# A nanobody against a Planomonospora RelE/ParE family toxin

The surface covered by this nanobody (VHH) was a largely hydrophobic patch of β-strands, bordered by loops bearing acidic side chains and by the target's C-terminal tail. The target was a type II toxin-antitoxin system RelE/ParE family toxin from Planomonospora, possibly a single domain of the protein. All structures and binding effects described here came from computation rather than measurement.

Target sequence: MARYTVFLDHEAALAASAMPDRVLKEIVSVLGTLAEDPYPGSDMLDPEGPQTERLVVGESVVMTLVINESAHEINVLGVIWTG

Starting nanobody: QVQLQESGGGLVQAGGSLRLSCAASGTIRSLALMGWYRQAPGKERELVAGILRRRRTKYADSVKSRFTISRDNAKNTVYLQMNSLKPEDTAVYYCAALPRPNLNYLYWGQGTQVTVSS

Residues were numbered sequentially along each chain, without an antibody numbering scheme. In the starting model, the binder's CDR1 rested on target strand residues V57 and V62, CDR2 faced the loop containing target D43, D46 and P47, and CDR3 reached target L45, D46, T64 and I80. Each trial was compared with the baseline, the best design up to that point, which was initially the starting nanobody.

## The strand patch and the acidic loop

L33V, in CDR1, weakened predicted binding. The leucine had rested on target V57 and V62, whereas the valine touched L55 instead, and binder K58 lost its salt bridge to target D43. Valine is also hydrophobic but is a carbon shorter, so it probably lacked the reach to cover the same strand residues.

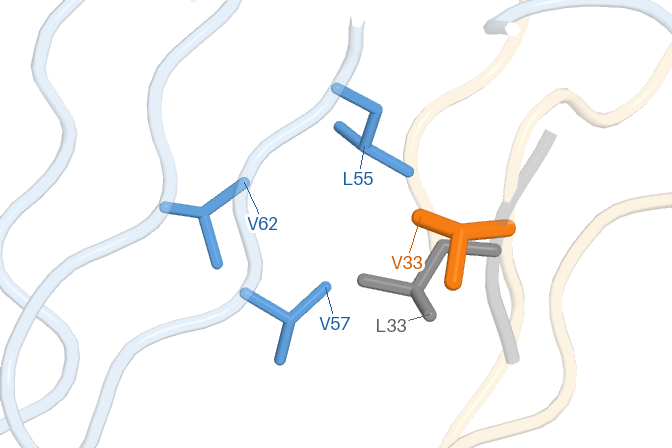
Close-up of L33V with target L55, V57 and V62, showing the old side chain in gray, the new one in orange and the target's residues in blue. These views use one predicted model apiece and draw its polar contacts as dashes; some don't hold up in repeat predictions, and the text doesn't count them.

L52F+R53E, in CDR2, gave a better predicted binder and became the baseline. F52 kept the leucine's contacts with target D43 and L55 and extended to V57. E53 still lay against target P47 but gave up the arginine's salt bridge to D46. Binder L47 gained packing and a backbone hydrogen bond with target E59, and binder R56 bonded to the backbone of target P40, while R56 and K58 both lost their salt bridges to D43. Wider hydrophobic coverage and new backbone bonds may have outweighed the lost ion pairs, but neither replacement could be credited alone.

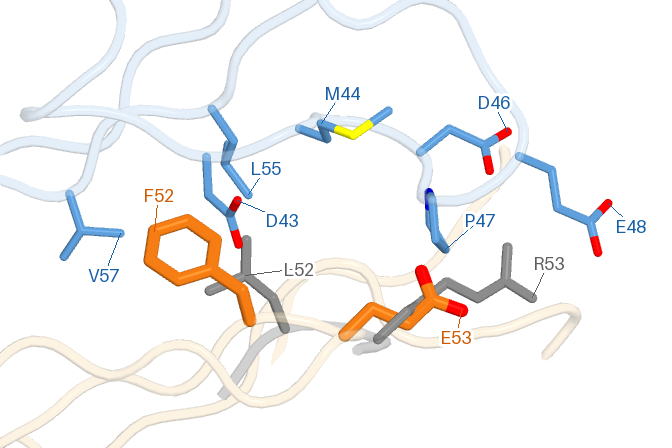
Close-up of L52F+R53E with target D43, M44, D46, P47, E48, L55 and V57.

A32I+L98F, in CDR1 and CDR3 respectively, reduced predicted binding. I32 settled against target L45, which the alanine had only grazed, and F98 spread from the leucine's contact with target L55 onto L45, T64 and I80. Binder R56 regained its salt bridge to target D43. However, binder L33 lost target V62, and binder R100 and L103 lost their hydrogen bond and packing, respectively, with target L45. Enlarging two side chains near L45 may have displaced their neighbors, although their separate effects were unresolved.

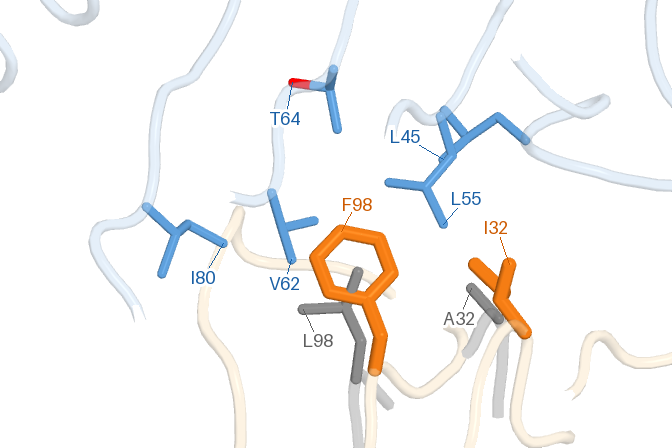
Close-up of A32I+L98F with target L45, L55, V62, T64 and I80.

With L98F+P99V, both in CDR3, predicted binding was much weaker. F98 added target T64 and I80 to the existing L55 contact, while position 99 had no consistent target contact as either residue. Binder L33 again lost target V62, binder L47 came away from target E59, and binder E53 approached the like-charged target D46. New polar contacts from binder R54 and R56 to the acidic loop did not compensate. Proline restricts the backbone, so its removal might have changed the shape of CDR3, but the pair did not isolate that effect.

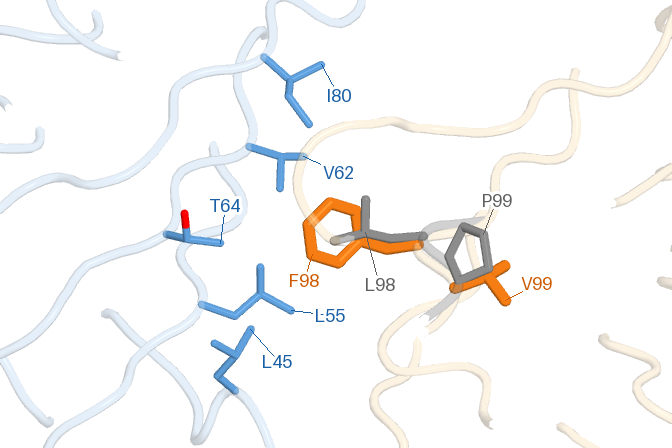
Close-up of L98F+P99V with target L45, L55, V62, T64 and I80.

N104F, in CDR3, was predicted to be neutral, and the baseline was retained. The asparagine had only brushed target I80. The phenylalanine lay on target G78, and binder L103 picked up T64. An aromatic ring was evidently tolerated at this edge of the strand patch, although the extra packing brought no clear benefit.

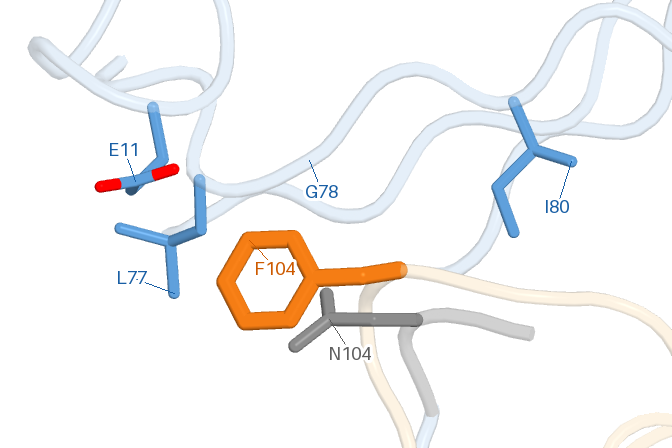
Close-up of N104F with target E11, L77, G78 and I80.

F52R, in CDR2, made a far poorer predicted binder. The arginine formed a salt bridge with target D43 and still touched V57, but it lost the ring's contact with L55. Binder L47 also lost its packing on target V57 and its backbone bond to E59. Although an acidic partner was within reach, this position appeared to need hydrophobic coverage of the strand more than an ion pair.

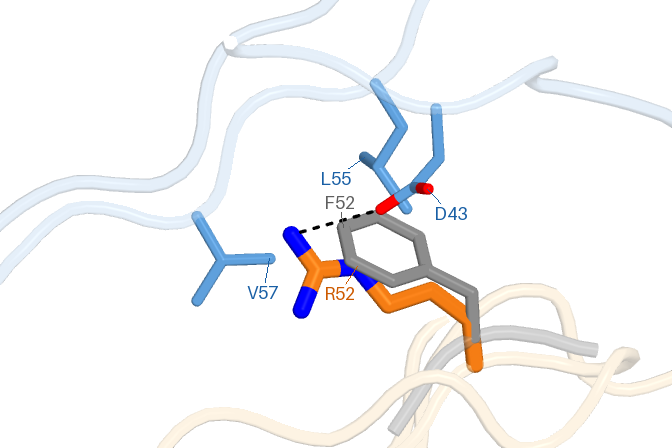
Close-up of F52R with target D43, L55 and V57.

## CDR3 along the strands and their border

L98V greatly reduced predicted binding. The leucine had reached target L55, whereas the valine made no lasting contact with the target. A new contact between binder L106 and target T82 did not offset the loss. The shorter side chain probably left a gap over the hydrophobic strands.

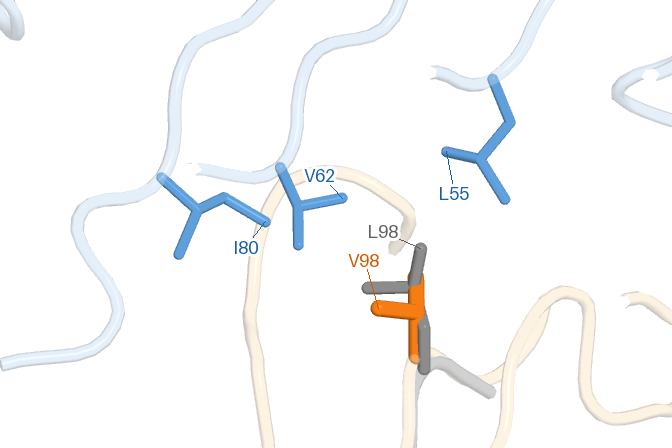
Close-up of L98V with target L55, V62 and I80.

N104V was inferior by the score. Both the asparagine and the valine made only glancing contact with target I80, so the contacts did not explain the result. Since phenylalanine had been tolerated here, loss of polarity alone was an unlikely cause. Valine's branching next to the backbone may have suited the loop poorly.

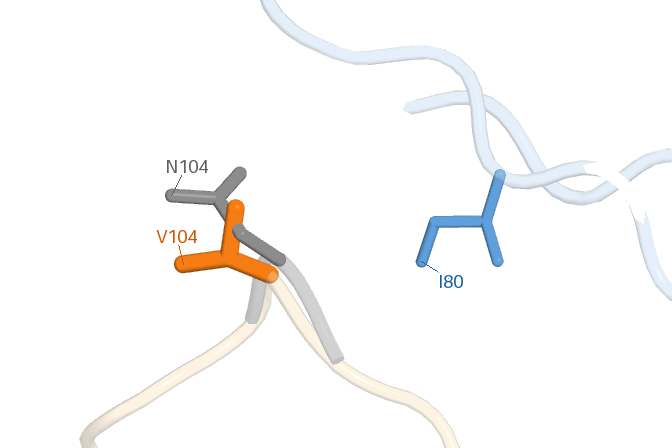
Close-up of N104V with target I80.

Predicted binding was weaker with R100F. The arginine had hydrogen-bonded to the backbone of target L45 and lain against D46. The phenylalanine touched both residues but could not donate that bond. Binder R54 gained a hydrogen bond to the backbone of target P47, and binder R56 a salt bridge to D43, without making up the difference. A cationic hydrogen-bond donor seemed better matched to this acidic loop than a nonpolar ring.

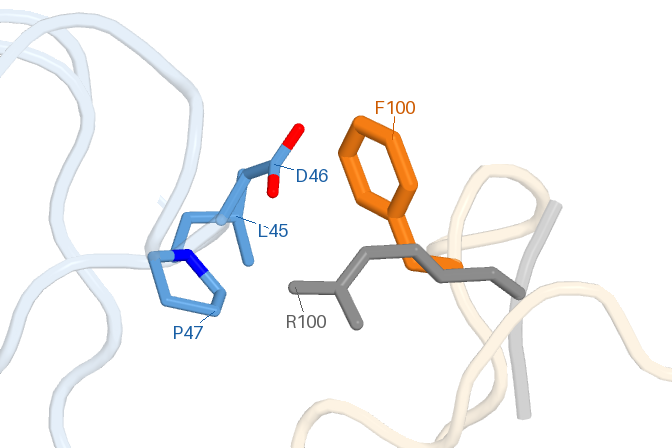
Close-up of R100F with target L45, D46 and P47.

L106N was predicted to be strongly deleterious. The leucine had packed against target I80, and the variant could not be placed on the target with confidence, so its contacts were uncertain. Asparagine is similar in size to leucine but polar, which suggested that hydrophobic contact with I80 helped to anchor the binder.

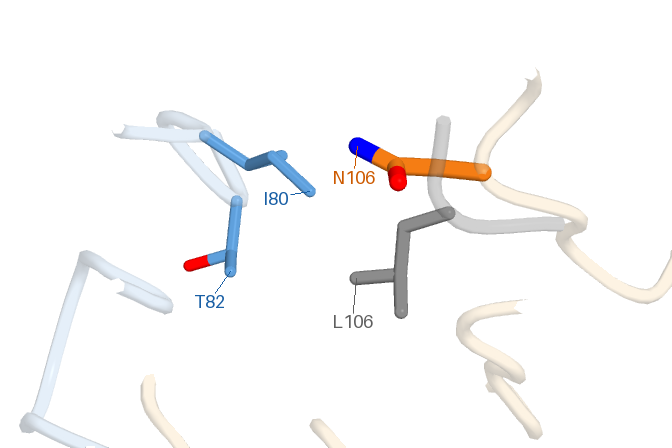
Close-up of L106N, with the variant laid onto the earlier design's pose, showing target I80 and T82.

## The acidic loop and the center of the patch

R54S, in CDR2, improved predicted binding and joined L52F+R53E in the baseline. The binder's arginine had leaned on target P47, whereas the serine formed a hydrogen bond with D43. Binder L33 also gained contact with target L55. These gains came despite the loss of the backbone bond between binder L47 and target E59 and the approach of binder E53 to target D46. A short hydroxyl side chain able to reach D43 apparently fitted better than a long cation resting on a proline.

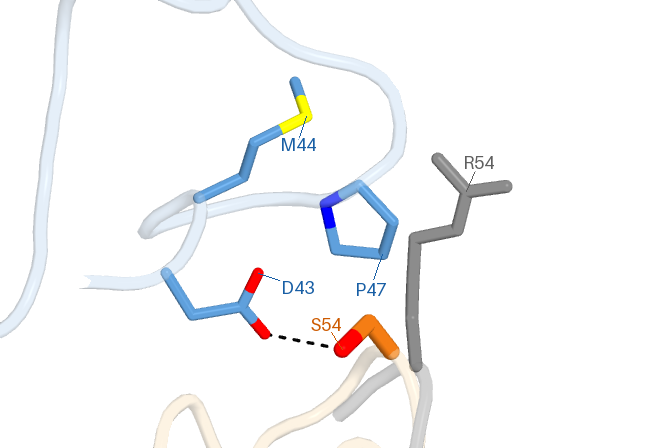
Close-up of R54S with target D43, M44 and P47.

L33A, in CDR1, yielded a poorer predicted binder. In this baseline the leucine spanned target L55, V57 and V62, while the alanine scarcely reached L55. As with valine, shortening the side chain probably left hydrophobic target surface uncovered.

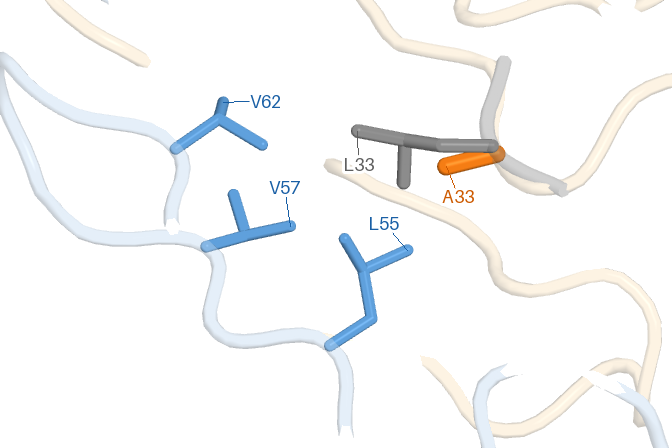
Close-up of L33A with target L55, V57 and V62.

L98F alone, in CDR3, strengthened predicted binding and was carried into the baseline. Where the leucine had touched only target L55, the ring covered L45, L55, V62, T64 and I80. Binder R100 exchanged its hydrogen bond to the backbone of target L45 for a salt bridge with D46. Binder L33 lost target L55 and binder L103 lost target L45, both of which the ring now covered.

Together with L98V, this suggested that position 98 rewarded a large hydrophobic side chain. In the earlier pairs containing F98, neither the ring nor L33 had packed on target V62. A32I and P99V may have masked the benefit, but those trials also preceded R54S, so the background could have mattered too.

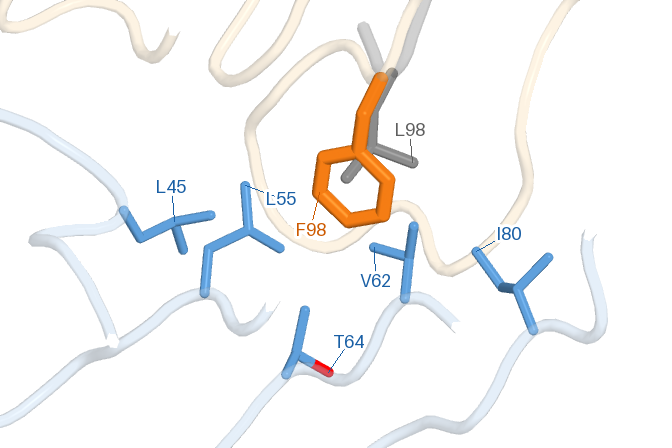
Close-up of L98F with target L45, L55, V62, T64 and I80.

L33F, in CDR1, was predicted to be deleterious. The phenylalanine kept the leucine's contact with target V57 but lost V62. Binder L47 came away from target V57 and E59, and binder R56 traded its bond to the backbone of target P40 for a salt bridge with D43. Binder R100 regained its bond to target L45. The ring may have been too bulky for this site. Smaller and larger replacements at position 33 had all lost V62, which pointed to a requirement for shape as well as hydrophobicity.

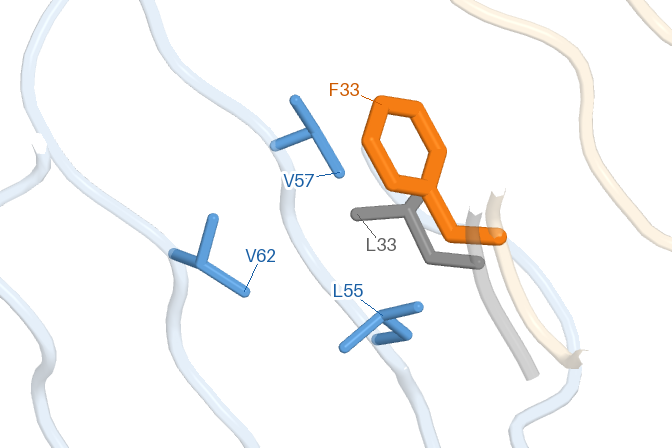
Close-up of L33F with target L55, V57 and V62.

## The rim of the interface

E53A, in CDR2, reduced predicted binding. The alanine kept the contact with target P47 and removed a negative charge from beside D46, which by electrostatics alone should have helped. The local contacts therefore did not account for the outcome. Binder L33 lost target V62, so a small shift in the binder's seating was a possible cause.

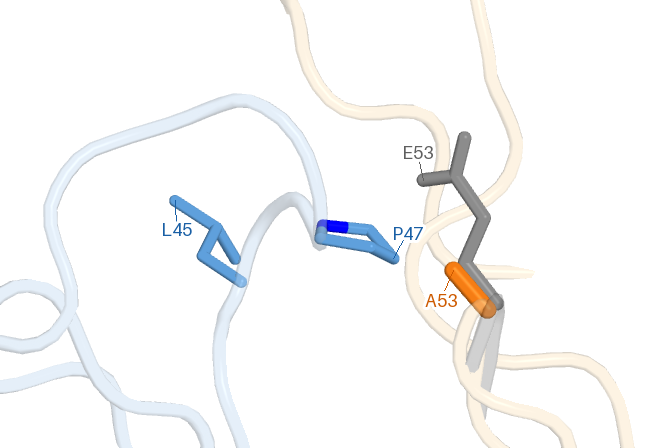
Close-up of E53A with target L45 and P47.

Y105S, in CDR3, left predicted binding essentially unchanged and was not adopted. The tyrosine had only skimmed target I80, and the serine had no persistent target contact. Binder R100 recovered its hydrogen bond to the backbone of target L45. Unlike the neighboring L106, this aromatic side chain appeared to contribute little to the interface.

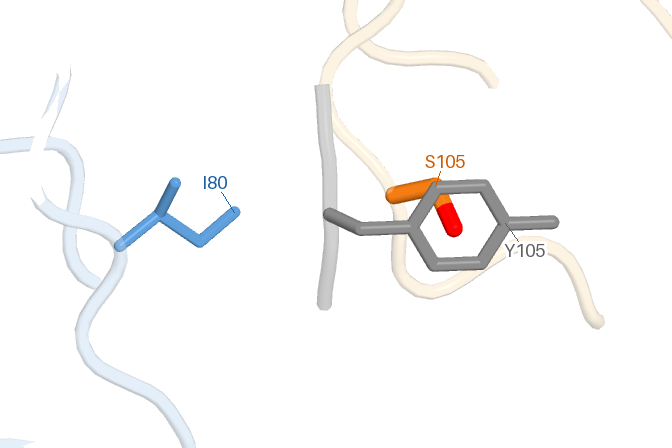
Close-up of Y105S with target I80.

## What the predictions favored on this surface

The best design carried L52F+R53E+R54S+L98F. It was far superior to the starting nanobody by the score, and its interface was predicted with confidence.

Final nanobody: QVQLQESGGGLVQAGGSLRLSCAASGTIRSLALMGWYRQAPGKERELVAGIFESRRTKYADSVKSRFTISRDNAKNTVYLQMNSLKPEDTAVYYCAAFPRPNLNYLYWGQGTQVTVSS

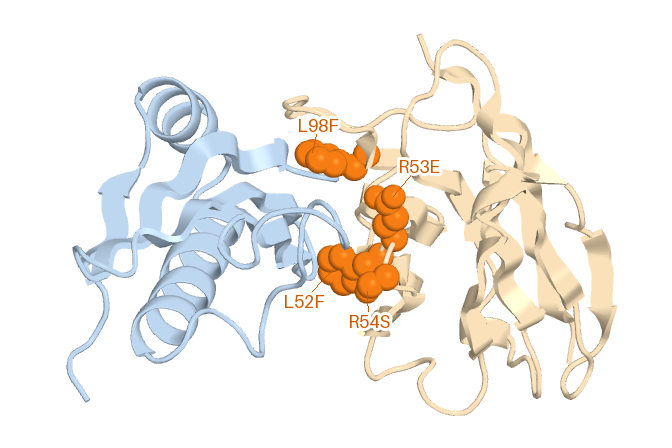
The whole final complex, with the target in pale blue, the binder in pale orange and the side chains that differ from the start as orange spheres.

The predictions favored close hydrophobic coverage of the target's strands. Binder position 98 did best with an aromatic ring spanning target L45, L55, V62, T64 and I80. Position 33 preferred leucine on target V57 and V62, position 52 suited phenylalanine over target L55 and V57, and position 106 appeared to need a nonpolar side chain on target I80. Framework residues completed the modelled interface but were never varied: binder Y37 and W108 lay on target T82, binder L47 on target V57 and E59, and binder E44 paired with target R22.

At the acidic loop, the predictions favored specifically placed polar groups over positive charge in general. These were serine at binder position 54 for target D43, arginine at 100 for target D46, and glutamate rather than alanine at 53, for reasons that remained unclear. Binder position 105 tolerated serine and 104 tolerated phenylalanine, though not valine. The changes to avoid, by these predictions, were shortening the side chain at 33 or 98, enlarging it at 33, removing the arginine at 100 in favor of a ring, and placing a charged or polar group on the hydrophobic strands at 52 or 106, even where it offered a salt bridge.